Side-chain changes in a minibinder against a YCII-related protein

The target was a YCII-related domain-containing protein from Boletales, possibly one domain of it: MSANSELSKFVVWAPDCTDEGALARRLAVRSSHLENANMLSKQGIVRTAGGVLTPDSADAAPSHRKFFGSCLIFEADSLEAVRQHVEEDVYYKTGVWDKEKLLILPILIATGLPPVVPS

The starting binder had 81 residues: GFINLIKRVVNSNDPEEIRSLLKKILAIYLGDEAKELTDEEIAMALSSAEVAGKIIKEAEESGEPLSDAEALNDFRFLMYL

Here is the predicted structure of the unmutated complex.
């Protein structure tokens, strides 16, 4: 791959909206988001993902940690394919994720990714 | 085991039973700190349990049922999203 690099990995940085209604929107649609995320993970499209926490959460007890947003690593044929997956996600469509802060960027993974977990 | 806890949540119509079961499920990876859960944390646990239940049911229907450990891993994945 070093002589013939192919960019197939992408990071999605998706901060949540911070308005008063944002958490309620997240909770209202979460089951649909989770079904989509699970499907993409089983297909090997979402390679790793997690909830991003506020800086103060680093020293907080688990029950006091606060989510800031989401971070995901996608494997796909193109940035456009990743954008389609992101825009299909209910968190994007309903304004759980802040569309103005959301970033989709190609990434070079130096240390590897978890293996794809079959369903 | 863990799968039975998820199934009981999904099949219950009693909010107090659901809340008690979700606390037991969350104690598996939060330990004693699961005692003081906010309504938001309970709602996140409920939606995670609902999707975990669908995954469990689909695996059983495919003839490849999950172990408790596999179902717990799926639940942890879901809880972080």

The site centred on a helical stretch of the target carrying R30, S31, L34, E35 and N38, with a strand at A49 to G51 and a patch around P62. The binder met it mainly through its third and fourth helices and its C-terminal residue. All structures and binding effects here were computed, and experiments might show something different. Each design was made from, and compared with, the best one so far, called the baseline.

Y80N, in the binder's fourth helix, greatly increased predicted affinity. Tyrosine and asparagine made the same backbone-to-backbone hydrogen bond with target G51, so that contact did not explain the gain. Elsewhere, binder F77 came to rest against target N38, and binder E40 drew back from target L23. The smaller side chain may have let the helix settle better. This design became the baseline.

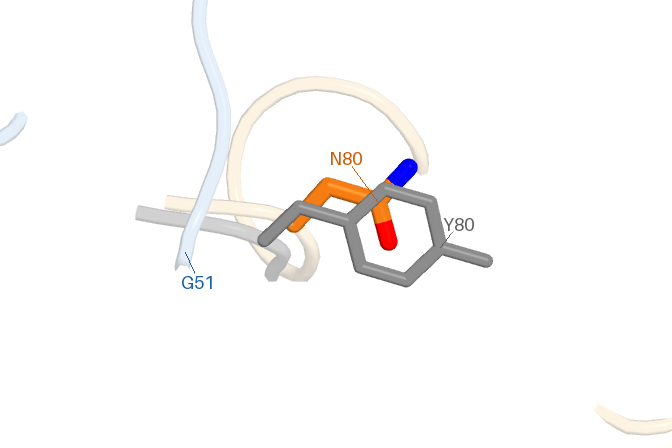
Y80N beside target G51, with the old side chain in gray, the new one in orange and the target in blue. These views use one predicted model apiece and draw its polar contacts as dashes; the text goes by what most predictions agree on, which may be fewer bonds.

V51R, in the third helix, had a strongly negative predicted effect. Valine had nestled against target S31, L34 and E35. Arginine lost S31, and the salt bridge from binder K54 to target E35 also disappeared. A long, charged side chain probably fitted poorly in a space suited to a compact, nonpolar one.

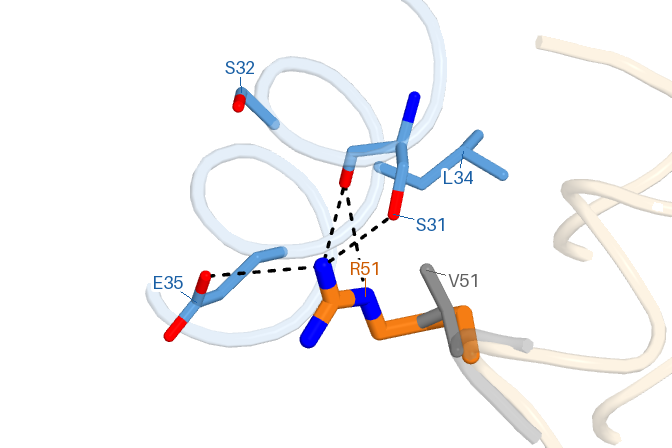
V51R with target S31, S32, L34 and E35.

E40F left predicted affinity about the same. This third-helix glutamate had only grazed target L23 and L27, whereas phenylalanine lay against both, and binder M44 also reached L27. The added hydrophobic contact brought no clear benefit, so the change was not kept.

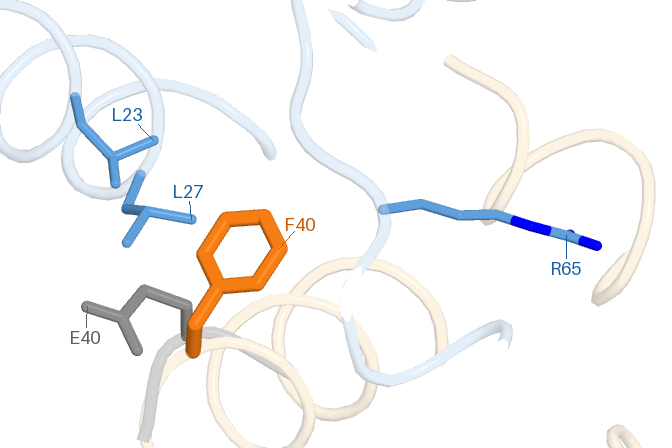
E40F with target L23, L27 and R65.

I55Q, further along the third helix, was expected to hurt binding. Isoleucine had packed against target N38, and glutamine formed a hydrogen bond to it instead. Polar groups give up water to pair with each other, so the new bond may not have repaid the lost packing.

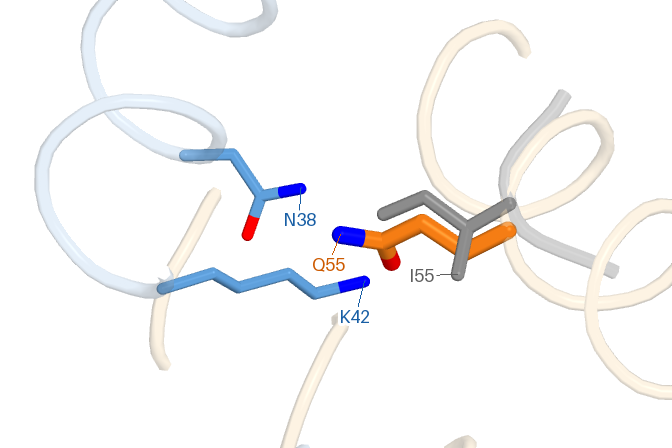
I55Q with target N38 and K42.

With L81V, at the binder's C-terminus, predicted binding was essentially unchanged. Leucine had touched target L34 and A49 and made a backbone hydrogen bond to target R26. Valine kept only L34, while binder E40 regained target L23. The terminal contacts appeared to have some slack, but the baseline retained leucine.

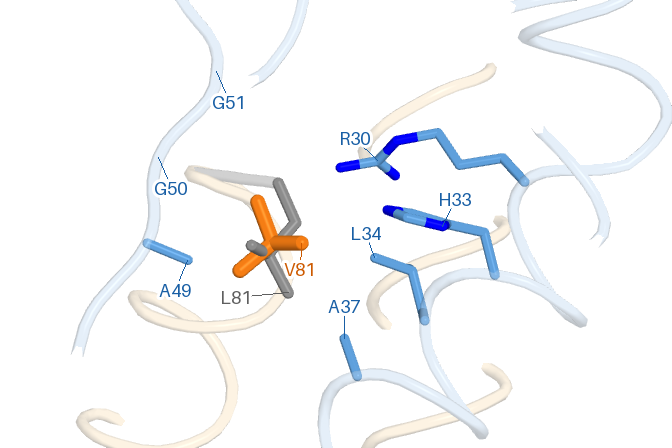
L81V with target residues including R30, L34 and A49.

L78G, in the fourth helix, sharply decreased predicted affinity. The backbone hydrogen bond to target R30 survived, but glycine had no side chain to cover target L34. Lost hydrophobic packing was a likely cause, and glycine's flexibility may also have weakened the helix.

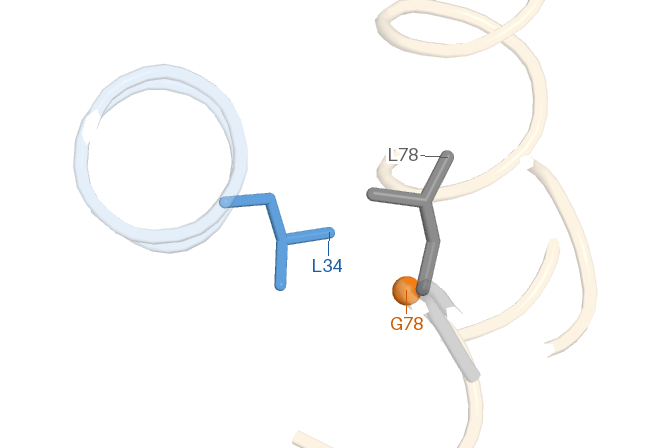
L78G with target L34.

The predicted effect of F77L, one residue earlier, was neutral. The ring had lain against target N38 and S41, whereas leucine found no lasting partner. Binder E58 gained a salt bridge to target K42 and binder L81 touched target G50, which may have compensated. Phenylalanine stayed in the baseline.

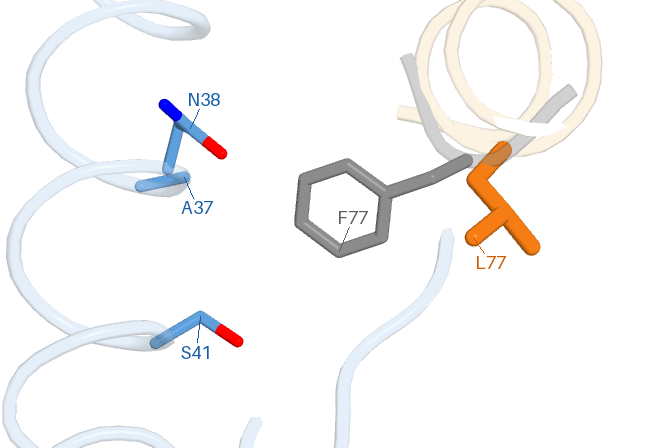
F77L with target A37, N38 and S41.

E50D, in the third helix, made little difference to predicted affinity and was not kept. Glutamate had formed a hydrogen bond with target S31, which the shorter aspartate hardly reached. That bond apparently contributed little.

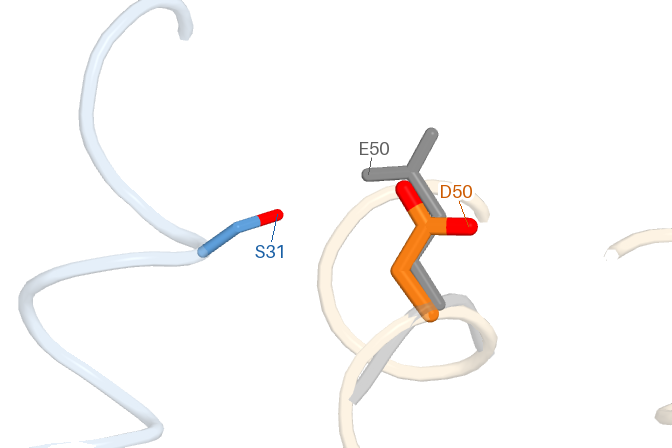
E50D with target S31.

E41Y, early in the third helix, was expected to help binding. Glutamate had touched only target S63, while tyrosine spanned both P62 and S63. In the adjoining binder loop, T38 gained hydrogen bonds to target S63. Aromatic rings often stack well on proline, and such packing may have steadied this edge of the interface. The new baseline carried Y80N+E41Y.

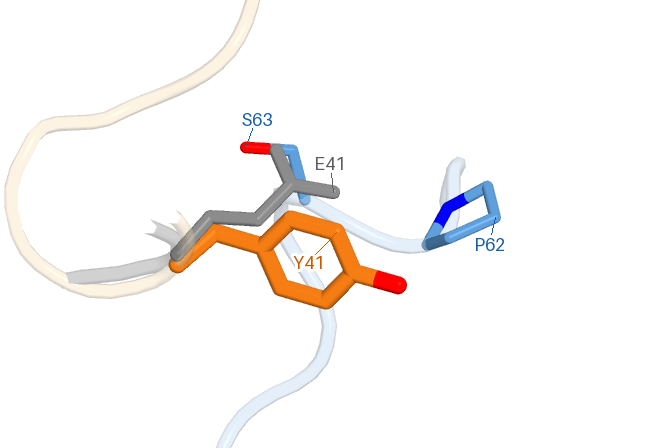
E41Y with target P62 and S63.

Predicted affinity held level with D74L, in the fourth helix. Aspartate had no stable target contact in the baseline, and leucine merely brushed target N38. Binder T38 lost some hydrogen bonds to target S63 as the backbone of binder E36 gained one, and binder K54 stopped packing against target E35. These shifts seemed tolerable, though the change was not carried forward.

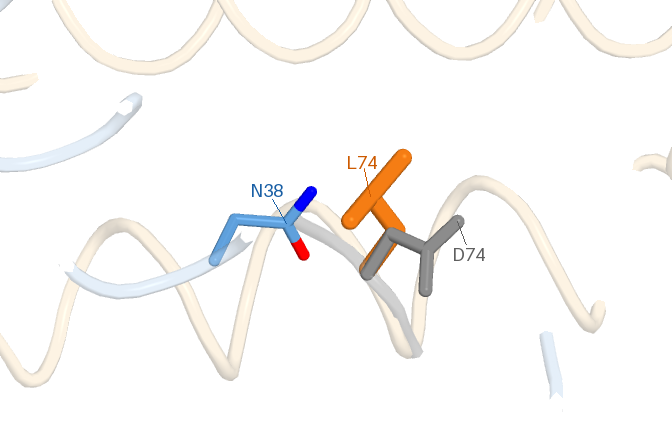
D74L with target N38.

V51H caused a large decrease in predicted affinity. Like arginine, histidine kept target L34 and E35 but lost S31. Binder S47 also stopped packing against target R30, and the binder loop's bonds to target S63 rearranged. Both replacements were larger and more polar than valine, suggesting a need for a small, nonpolar residue.

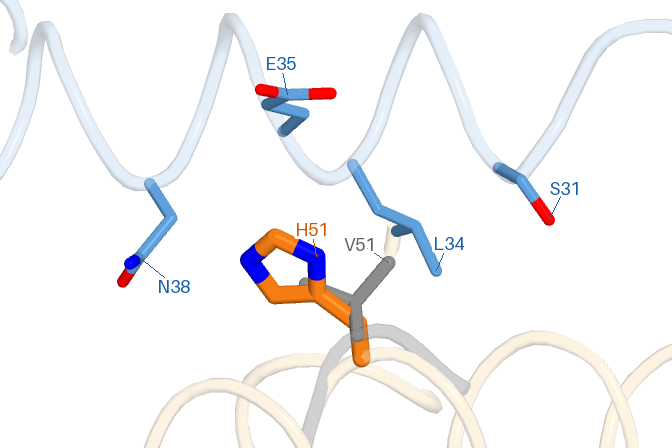
V51H with target S31, L34, E35 and N38.

For S47D, in the middle of the third helix, the predicted effect was negative. Serine had formed a hydrogen bond with target R30 and sat against both R30 and S31. Aspartate bonded only to S31, and binder E50 lost its own bond there. Gains elsewhere, including a salt bridge from binder D74 to target K42, did not make up the difference. A negative charge near arginine produced no salt bridge at position 47, perhaps because the geometry was unsuitable.

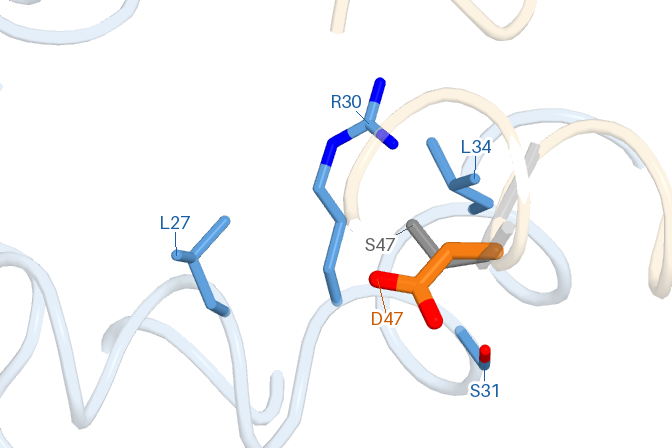
S47D with target L27, R30, S31 and L34.

M79E, in the fourth helix, decreased predicted affinity. Both residues bonded to target R30 through the backbone, so the local contact offered no explanation. Farther away, binder T38 lost all its hydrogen bonds to target S63, while binder E33 and M44 gained contact with target P62 and L27, respectively. The loosened loop or the added charge may have been responsible.

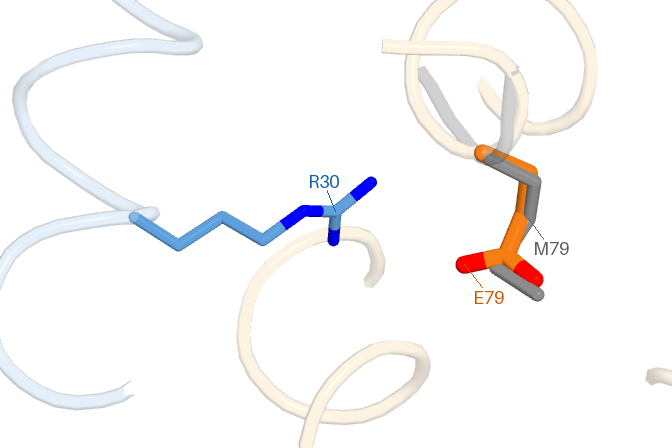
M79E with target R30.

Y41H was expected to hurt binding. Histidine touched target P62 and S63 just as tyrosine had. Binder T38 lost some bonds to S63 and binder E36 gained one, but the same exchange had accompanied D74L without penalty. The smaller, more polar ring may simply have covered the proline less well.

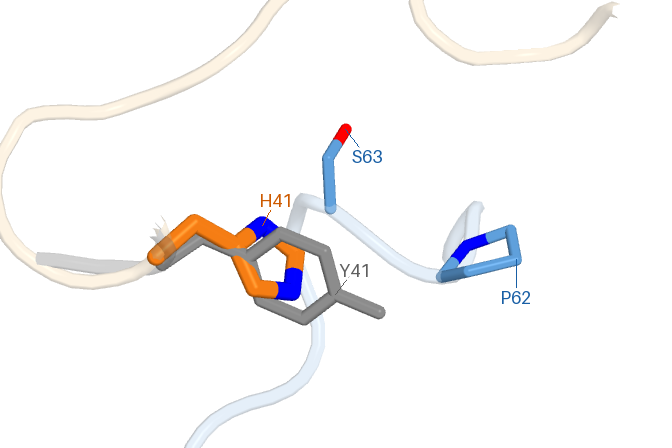
Y41H with target P62 and S63.

T38N, in the binder loop before the third helix, had no appreciable predicted effect. Asparagine kept the packing and backbone-mediated bonds with target S63 but lost the bond between side chains. Binder E33, E36 and E40 picked up contacts with target P62, S63 and L23, respectively. Threonine's hydroxyl seemed dispensable, although threonine remained in the baseline.

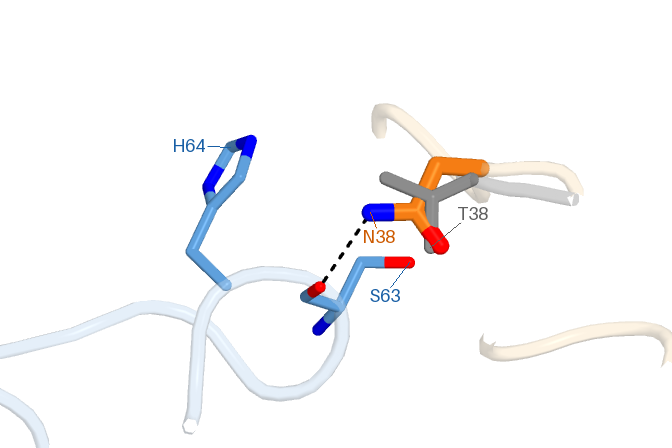
Binder T38N with target S63 and H64.

After M44Q, in the third helix, predicted affinity stayed much as it was. Glutamine preserved the backbone bond to target R30 and the contact with target F67, but no longer packed against R30. Binder E36 gained a backbone bond to target S63. A side chain of similar length apparently sufficed, but the change was not kept.

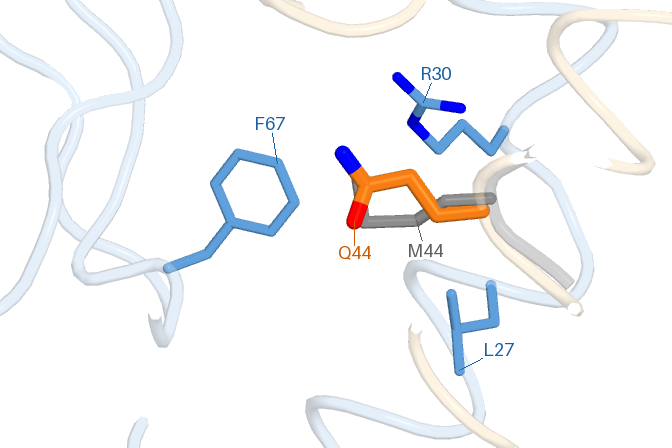
M44Q with target L27, R30 and F67.

S47W was expected to hurt binding severely. The binder could no longer be placed reliably on the target, so there were no new contacts to interpret. Serine had fitted closely against target R30 and S31, and tryptophan probably lacked room there.

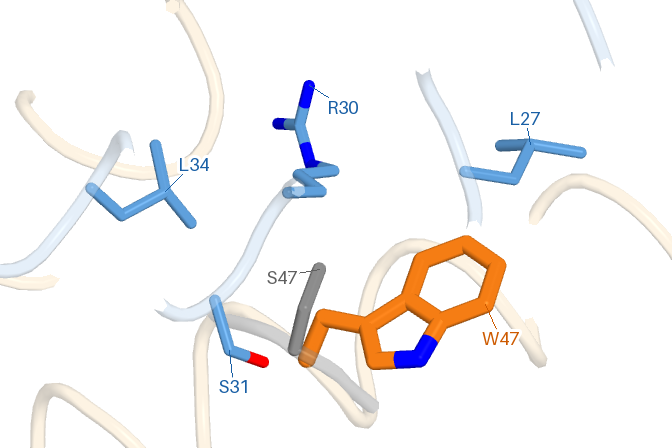
S47W with target L27, R30, S31 and L34.

The best design overall was Y80N+E41Y, with a confidently modelled interface and far higher predicted affinity than the start: GFINLIKRVVNSNDPEEIRSLLKKILAIYLGDEAKELTDEYIAMALSSAEVAGKIIKEAEESGEPLSDAEALNDFRFLMNL

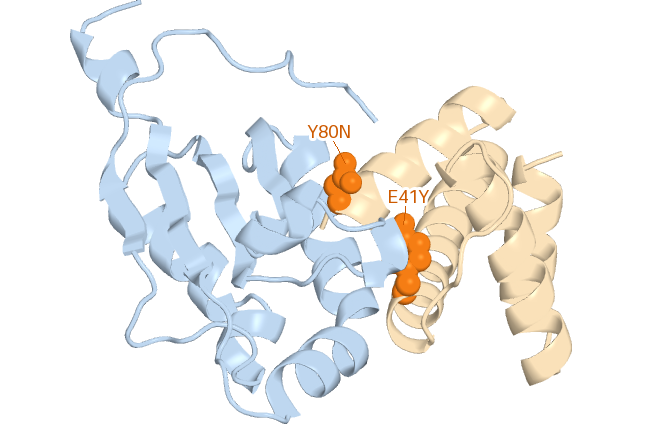
The final complex, with the target in pale blue, the binder in pale orange and binder Y41 and N80 as orange spheres.

Taken together, the predictions favored a binder that surrounded target R30 with hydrogen bonds, from the side chains of S47 and S48 and the backbones of M44, L78 and M79, and covered target L34 with nonpolar groups. On the binder, this meant a small serine at 47, a compact valine at 51, leucine at 78 and a hydrophobic isoleucine at 55. At the edges, they favored tyrosine at 41 against target P62 and S63, and asparagine over tyrosine at 80, where the backbone paired with target G51. Binder positions 38, 40, 44, 50, 74, 77 and 81 each tolerated the one replacement tried. The predictions argued against bulk or negative charge at 47, large polar residues at 51, histidine at 41, glutamine at 55, glycine at 78 and glutamate at 79.